The target is an HD domain-containing protein from Bacteroidota.

Target sequence: MSFRKLKVFIIQKLQSEIPQTLSYHGVHHTLEVLEVCNQYIKRLKIAKREAELLRTAALLHDTGFIWTYTKHEERGVSFAREILPDWGFHENEIDRISKMILATRIPQKPQNLLEEILCDADLDYLGTNRFYTIGSTLYRELLTFKLIDNEDSWDKIQINFLSHHRYHTKYGKKYREPQKRHNLETIFRRKGFQKEDIESDL

Starting nanobody (VHH), numbered sequentially along the chain: EVQLVESGGGLVQPGGSLTLSCAASGSDLSGFDMAWYRQAPGKKRELVAGIDAEGGTEYADSVKGRFTISRDNAKNSVYLQMNSLRAEDTAVYYCAVEVEVLGASHHWGQGTLVTVSS

This is the structural model for those sequences.
């Protein structure tokens, strides 16, 4: 079975079955995570079979959202274990893919390089200039469920999370952490800047 | 904001039964895990029973076989049937939804008091 055929199957399932209310956890997120994983695979010259396991984990990591919001990682592992034998994966490979999916659960505790790559890829946006654009889609997703009231509550969640999150790979630590810190500082500056702008407009 | 409203608490004798209800308003929570917790005076809040989005259940050992959790997604509601009640079941019972965005968190109801006393 080829990865290309598995990708078509999974993307079609996500497109048809993921709740349309998920503005962040949609098919586009899975494709973006897979693309970031491909960049790491090229950058680190990951061996062919290891790369296949990582790409498969990226493709499947959010399939659990078809059935549940809560503990979607565990539900996604159940789905992966159900289907992957028919796609030519051995039990030890399915176990490795499952551990990569589970490692994306917050707080992330990856145990090896492939798990670290998927974890960093899943949260790549935090350390990029797309932080606010992509972050706003998660804010809207939470607003849709009415599990968050306003932007102040969202800021508190983000500040708490960013204060404790650390990228795992050497690349993430070197090239993503500085921009992540800048993005957090911009949240603080935005509040102070808005206050100064009001006072200075006179 | 979603509101979780518990009802059905009260005073009951040992060996009696109560049904607790939790109605969720403002949002469809069918895709989320729901749970009942309880807190006795001076104790930490503890899980009593949980039900996942697909109807799978779990129970604290202290209530297994006596309590039953169920959900009705059409009514956006969760229930706790409590049978063979004991004095140690006396507590404030809270309905919760578990939200796992940027880390695990809970969204809580106001609680309903259950008192088991002769």
């Amino acid at each position: 079975m080829s990865f290309r055929k598995l990708k078509v199957f999974i993307i079609q399932k996500l497109q048809s079955e993921i709740p349309q209310t998920l503005s962040y956890h949609g098919v586009h997120h899975t494709l973006e995570v897979l693309e970031v994983c491909n960049q790491y695979i090229k950058r680190l010259k990951i061996a062919k079979r290891e790369a296949e396991l990582l790409r498969t984990a990226a493709l499947l990591h959010d399939t659990g959202f078809i059935w549940t919001y809560t503990k979607h990682e565990e539900r996604g592992v159940s789905f992966a274990r159900e289907i992957l034998p028919d796609w030519g994966f051995h039990e030890n490979e399915i176990d490795r893919i499952s551990k990569m999916i589970l490692a994306t659960r917050i707080p992330q505790k990856p145990q090896n390089l492939l798990e670290e790559i998927l974890c960093d890829a899943d949260l790549d946006y935090l350390g990029t200039n797309r932080f606010y654009t992509i972050g706003s889609t998660l804010y809207r997703e939470l607003l849709t469920f009415k599990l968050i009231d306003n932007e102040d509550s969202w800021d508190k969640i983000q500040i708490n999370f960013l204060s404790h999150h650390r990228y795992h790979t050497k690349y993430g630590k070197k090239y993503r952490e500085p921009q992540k810190r800048h993005n957090l500082e911009t949240i603080f500056r935005r509040k102070g800047f808005q206050k100064e702008d009001i006072e200075s407009d006179l | 904001e979603v509101q979780l409203v518990e009802s059905g608490g009260g005073l009951v004798q040992p060996g009696g039964s109560l049904t607790l209800s939790c109605a969720a308003s403002g949002s469809d929570l069918s895709g989320f895990d729901m749970a009942w917790y309880r807190q006795a005076p001076g104790k930490k809040r503890e899980l009593v029973a949980g039900i996942d989005a697909e109807g799978g259940t779990e129970y604290a050992d202290s209530v297994k076989g006596r309590f039953t959790i169920s959900r009705d997604n059409a009514k956006n509601s969760v229930y706790l049937q409590m049978n063979s009640l004991r004095a140690e079941d006396t507590a404030v019972y809270y309905c919760a939804v578990e939200v796992e965005v940027l880390g695990a968190s809970h969204h809580w109801g106001q609680g309903t008091l259950v008192t088991v006393s002769s």

All structures and effects here are computed, so each verdict comes from a prediction rather than an experiment.

The first round makes E98L in the nanobody's CDR3, a mutation predicted to stabilize the complex. Leucine gives up the glutamate's packing against target T70 but keeps the backbone hydrogen bond to it. No new contact explains the gain, though removing a charge may make this position easier to shield from water. The E98L variant becomes the current lead.

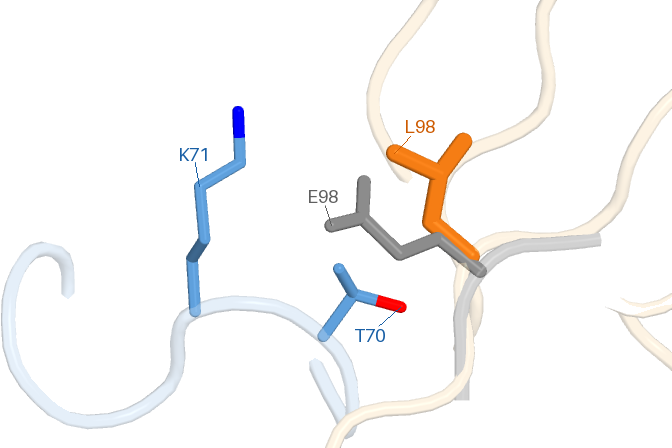
E98L is shown with the old side chain in gray, the new one in orange, and target T70 and K71 in blue. Only one of the repeated predictions is pictured each time, with dashes for its possible hydrogen bonds; the text counts only contacts that most of the models share.

D33A, in CDR1, is predicted to be tolerated. Alanine preserves the backbone hydrogen bond and packing with target T70 while losing the salt bridge to target K71, which suggests that this charge pair contributes little. With no gain, the current lead keeps D33.

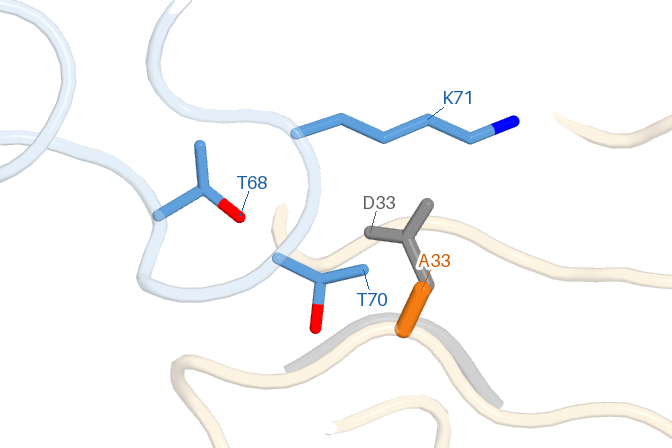
D33A is shown with target T68, T70 and K71.

In CDR2, A53L is strongly disfavored by the calculation. The alanine rests against target T68, whereas the leucine variant cannot be placed reliably on the target. There may be room for only a small side chain, but there are no dependable new contacts to confirm this.

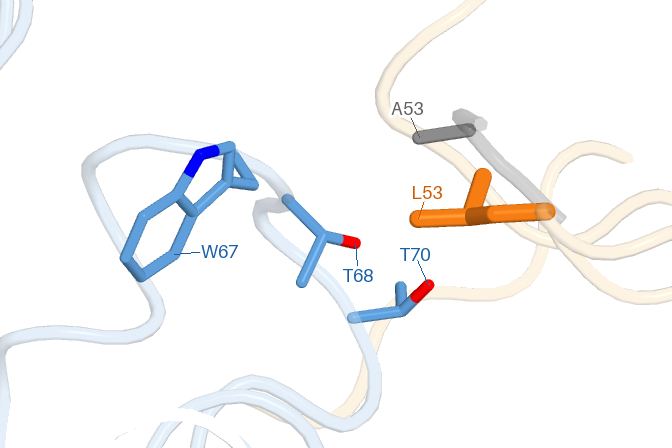
A53L is shown with target W67, T68 and T70.

The CDR3 mutation G103F is predicted to destabilize the complex. Glycine only grazes target I106, and phenylalanine reaches target F161. Meanwhile, binder E100 loses its hydrogen bond to the backbone of target K71, and binder V101 leaves target L142. The ring seems to gain its contact by displacing the rest of the loop.

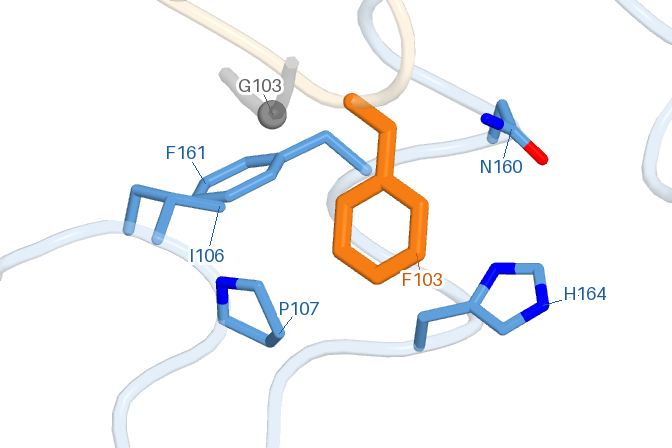
G103F is shown with target I106, P107, N160, F161 and H164.

H106F, also in CDR3, comes out neutral in the calculation. Neither ring makes a lasting contact with the target, so the added hydrophobic surface apparently has no partner. H106 stays.

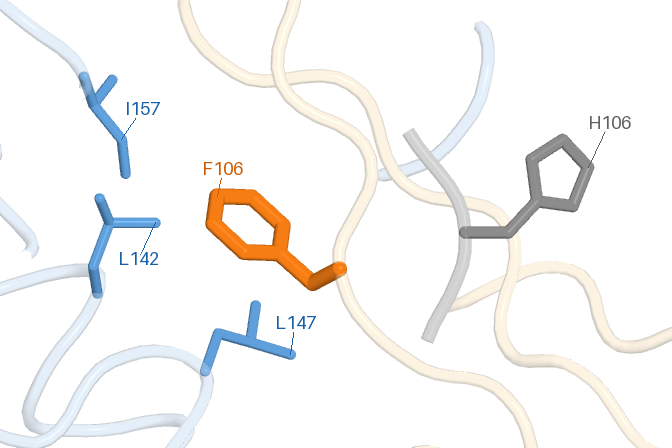
H106F is shown near target L142, L147 and I157, with the old binder laid onto the new pose.

The next round tries G31M in CDR1, and the calculation favors it. The glycine backbone already forms hydrogen bonds with target T68 and Y69. Methionine keeps both and lays its flexible, nonpolar side chain against target P19 and T68. Adding packing without sacrificing existing bonds probably accounts for the gain, and G31M joins E98L in the current lead.

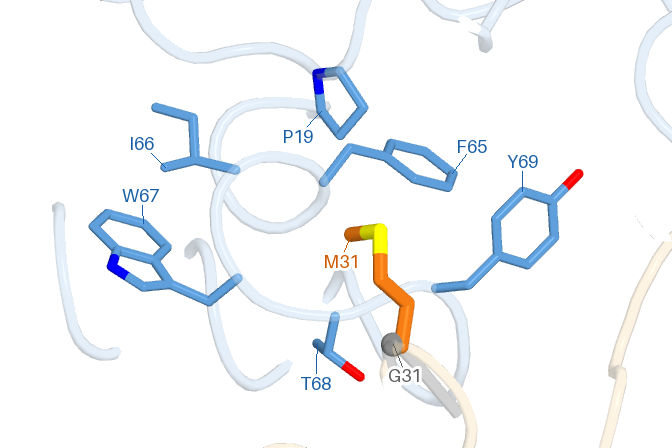
G31M is shown with target P19 and the stretch from F65 to Y69.

Shortening a CDR2 side chain with E54D is predicted to be damaging. Glutamate lies against target W67 and R75 and forms a salt bridge with the arginine. Aspartate, one methylene shorter, retains the salt bridge but loses the packing, so charge alone appears insufficient here.

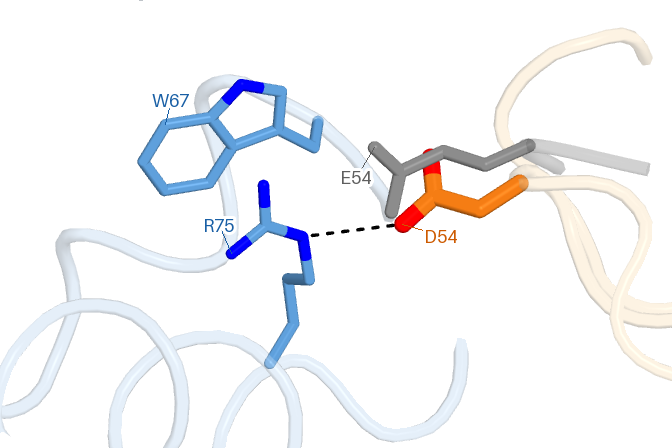
E54D is shown with target W67 and R75.

V97K, at the base of CDR3, is disfavored by the calculation. Valine only brushes target L147, while lysine donates a hydrogen bond to the backbone of target F145. However, binder S27 loses its own bond to that backbone, and binder V2 loses its backbone bond with target K146. The new interaction seems to cost more than it supplies.

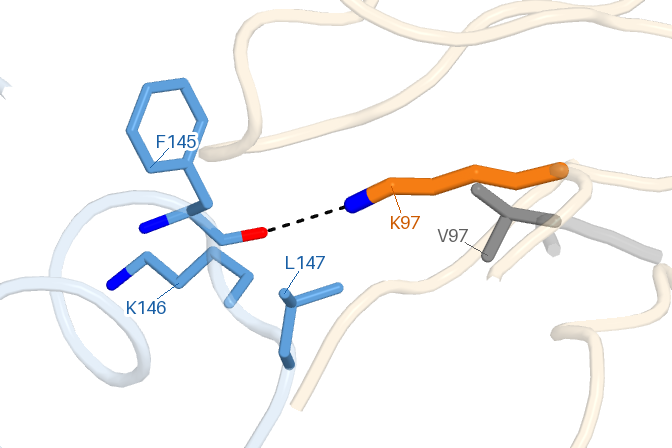
V97K is shown with target F145, K146 and L147.

Further along CDR3, V101I makes no appreciable difference to the prediction. Valine touches target Y69, L138 and L142, and the larger isoleucine keeps only L142. A branched hydrophobic residue may matter more here than its exact set of neighbors. The current lead retains valine.

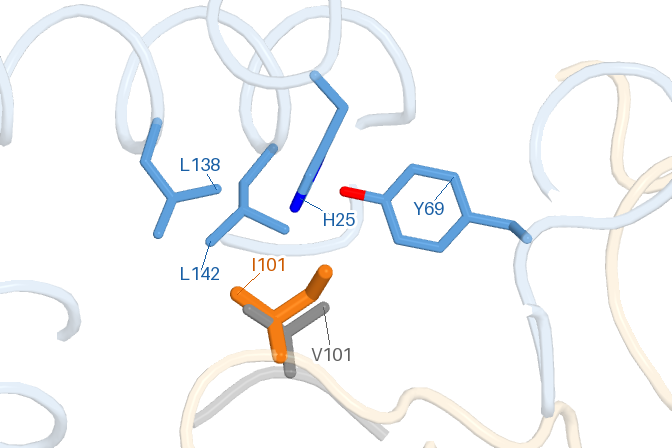
V101I is shown with target H25, Y69, L138 and L142.

Back in CDR2, E54W is predicted to destabilize the complex. Tryptophan lies against target T68 and R75, but it loses the contact with target W67 and cannot form the salt bridge. Taken with E54D, this suggests that the position needs both the reach and the negative charge of glutamate.

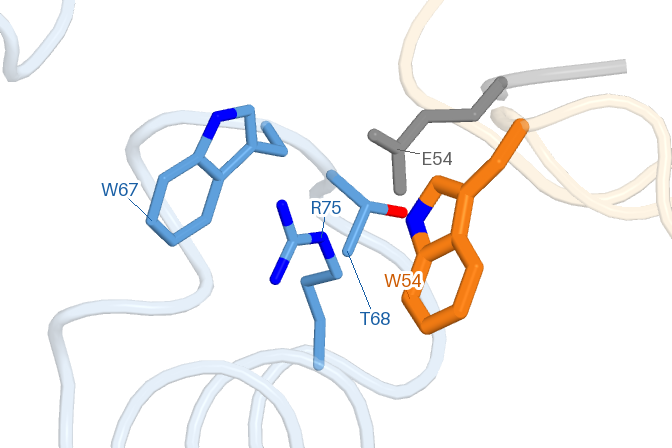
E54W is shown with target W67, T68 and R75.

The CDR3 mutation H107V is predicted to be tolerated. Histidine leans on target L147, whereas valine finds no persistent partner, and binder S27 also slips away from target K146. Both contacts look dispensable, but the mutation brings no benefit and is not carried forward.

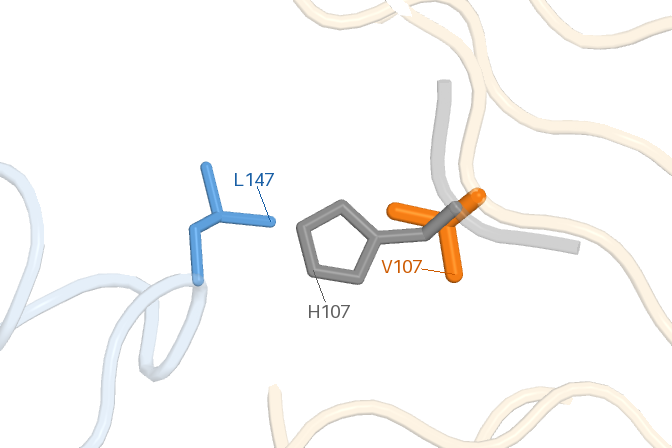
H107V is shown with target L147.

L29F, in CDR1, is predicted to be damaging. Leucine makes only glancing contact with target L147, and phenylalanine does not engage the target steadily. The losses appear elsewhere: the backbone bond between binder V2 and target K146, and the packing of binder E100 on target T70. The bulkier ring may shift the nanobody's own structure and disturb the interface indirectly.

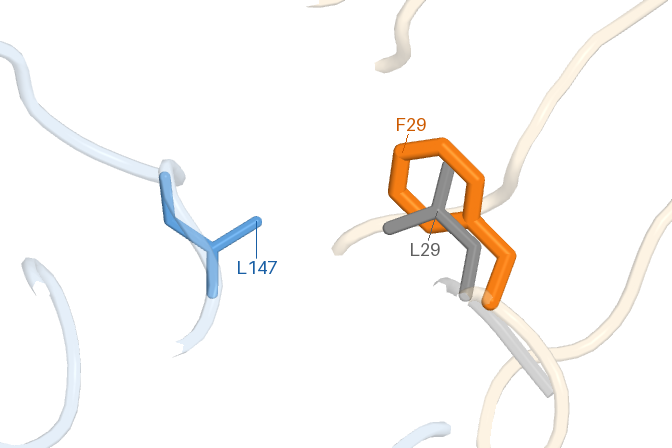
L29F is shown with target L147.

Another round places V97Y in CDR3, and the calculation disfavors it. Tyrosine settles against target L147, which valine scarcely reaches, but binder V2 loses its backbone bond with target K146 and binder V101 leaves target L138. Lysine and tyrosine break the same V2 bond despite their different chemistry, which points to size as the likely problem.

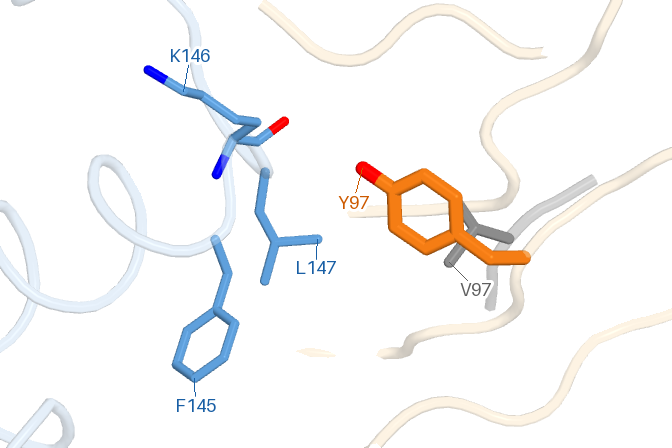
V97Y is shown with target F145, K146 and L147.

In CDR1, F32V is predicted to destabilize the complex severely. The phenylalanine ring spans target Y69, F145 and L147, while valine merely skims Y69 and T70. Binder S27 also loses its hydrogen bond to target F145, and binder E100 its salt bridge to target R105. The ring appears to be an anchor that holds other contacts in place.

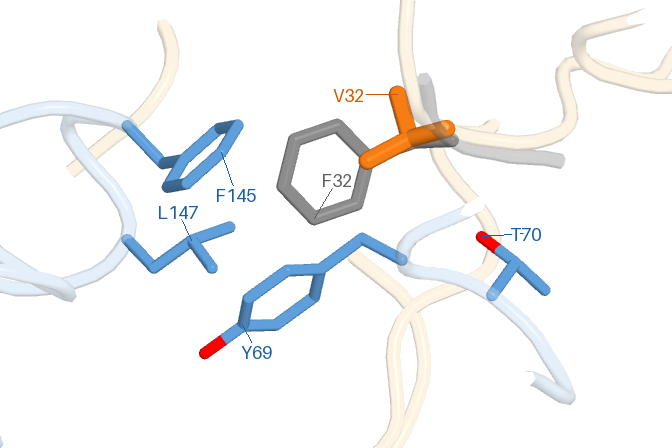
F32V is shown with target Y69, T70, F145 and L147.

A104P, in CDR3, is predicted to be advantageous. Alanine has no stable contact, and proline only lightly meets target R105 and I106. Elsewhere, binder V101 trades target Y69 and L138 for I157, binder E100 picks up Y69, and the backbone of binder E1 gains a hydrogen bond to target D149. Proline restricts backbone motion, so it may hold the loop in a more suitable shape. The mutation enters the current lead.

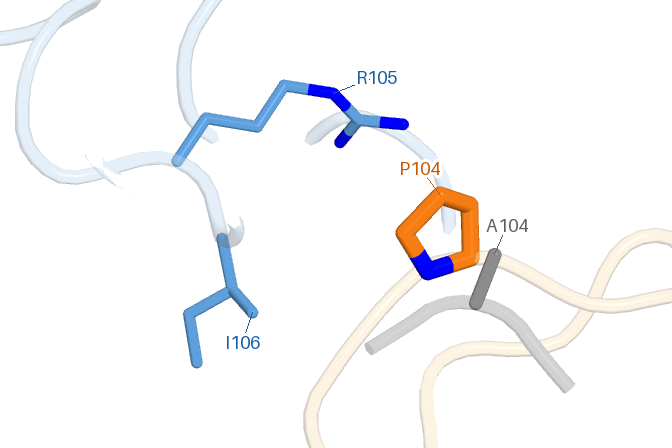
A104P is shown with target R105 and I106.

Removing a CDR2 side chain with D52G leaves the prediction essentially unchanged. Neither residue holds a contact with the target, consistent with a position that contributes little to the interface. D52 stays.

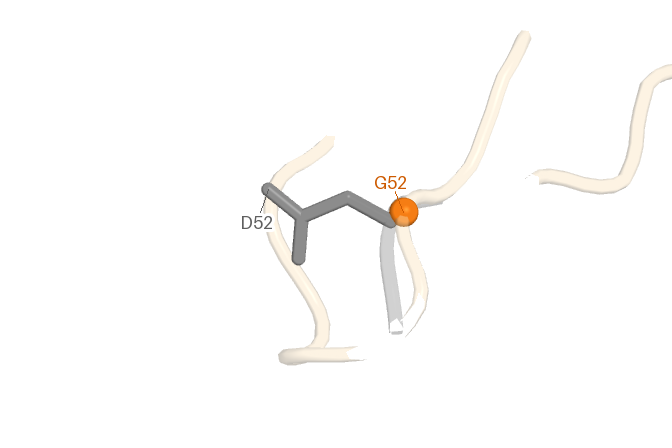
D52G is shown with no target residue close enough to be drawn.

F32N, in CDR1, is disfavored by the calculation. The small, polar asparagine replaces the ring's packing against target Y69, F145 and L147 with faint contacts at Y69 and T70. Neighboring binder M31 also shifts its packing from target P19 and T68 to Y69. Since both a nonpolar and a polar replacement fare worse, the ring's size and shape probably matter.

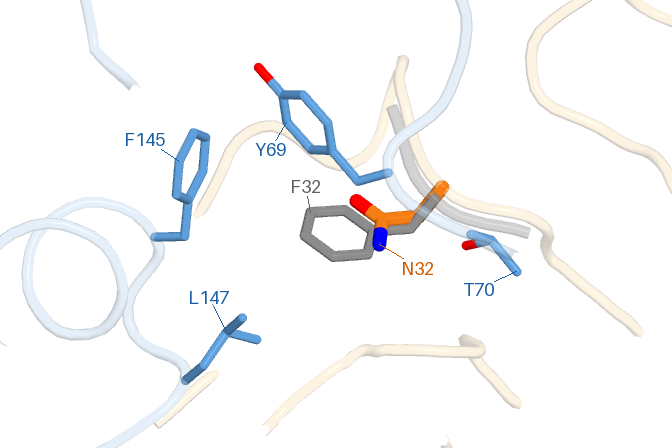
F32N is shown with target Y69, T70, F145 and L147.

The best design of the series combines G31M, E98L and A104P. The calculation strongly favors it over the starting nanobody and models its interface with confidence.

Final sequence: EVQLVESGGGLVQPGGSLTLSCAASGSDLSMFDMAWYRQAPGKKRELVAGIDAEGGTEYADSVKGRFTISRDNAKNSVYLQMNSLRAEDTAVYYCAVLVEVLGPSHHWGQGTLVTVSS

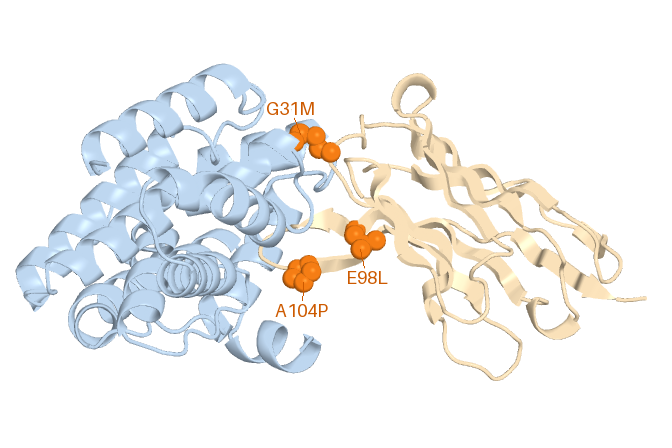
The whole final complex shows the target in pale blue and the binder in pale orange, with the side chains of G31M, E98L and A104P as orange spheres.

Against this target, the predictions favor a binder that combines backbone hydrogen bonds with well-fitted hydrophobic side chains. The backbone at binder positions 31, 33 and 98 holds the target loop from T68 to T70, while binder V2 and S27 bond to target K146 and F145. The aromatic F32 fills the space among target Y69, F145 and L147, with methionine preferred over glycine at 31 and leucine over glutamate at 98. Binder position 54 is best served by glutamate, which both touches target W67 and pairs with R75.

In CDR3, the predictions favor proline at 104 and accept either valine or isoleucine at 101. Binder L102 covers the helical patch of target L138, W154, I157 and F161, and binder E100 pairs with target R105, although neither position is varied here. They disfavor replacing the ring at 32 with a small residue, shortening or neutralizing E54, and adding bulk at 29, 53, 97 or 103, even when the larger side chain makes a new contact of its own.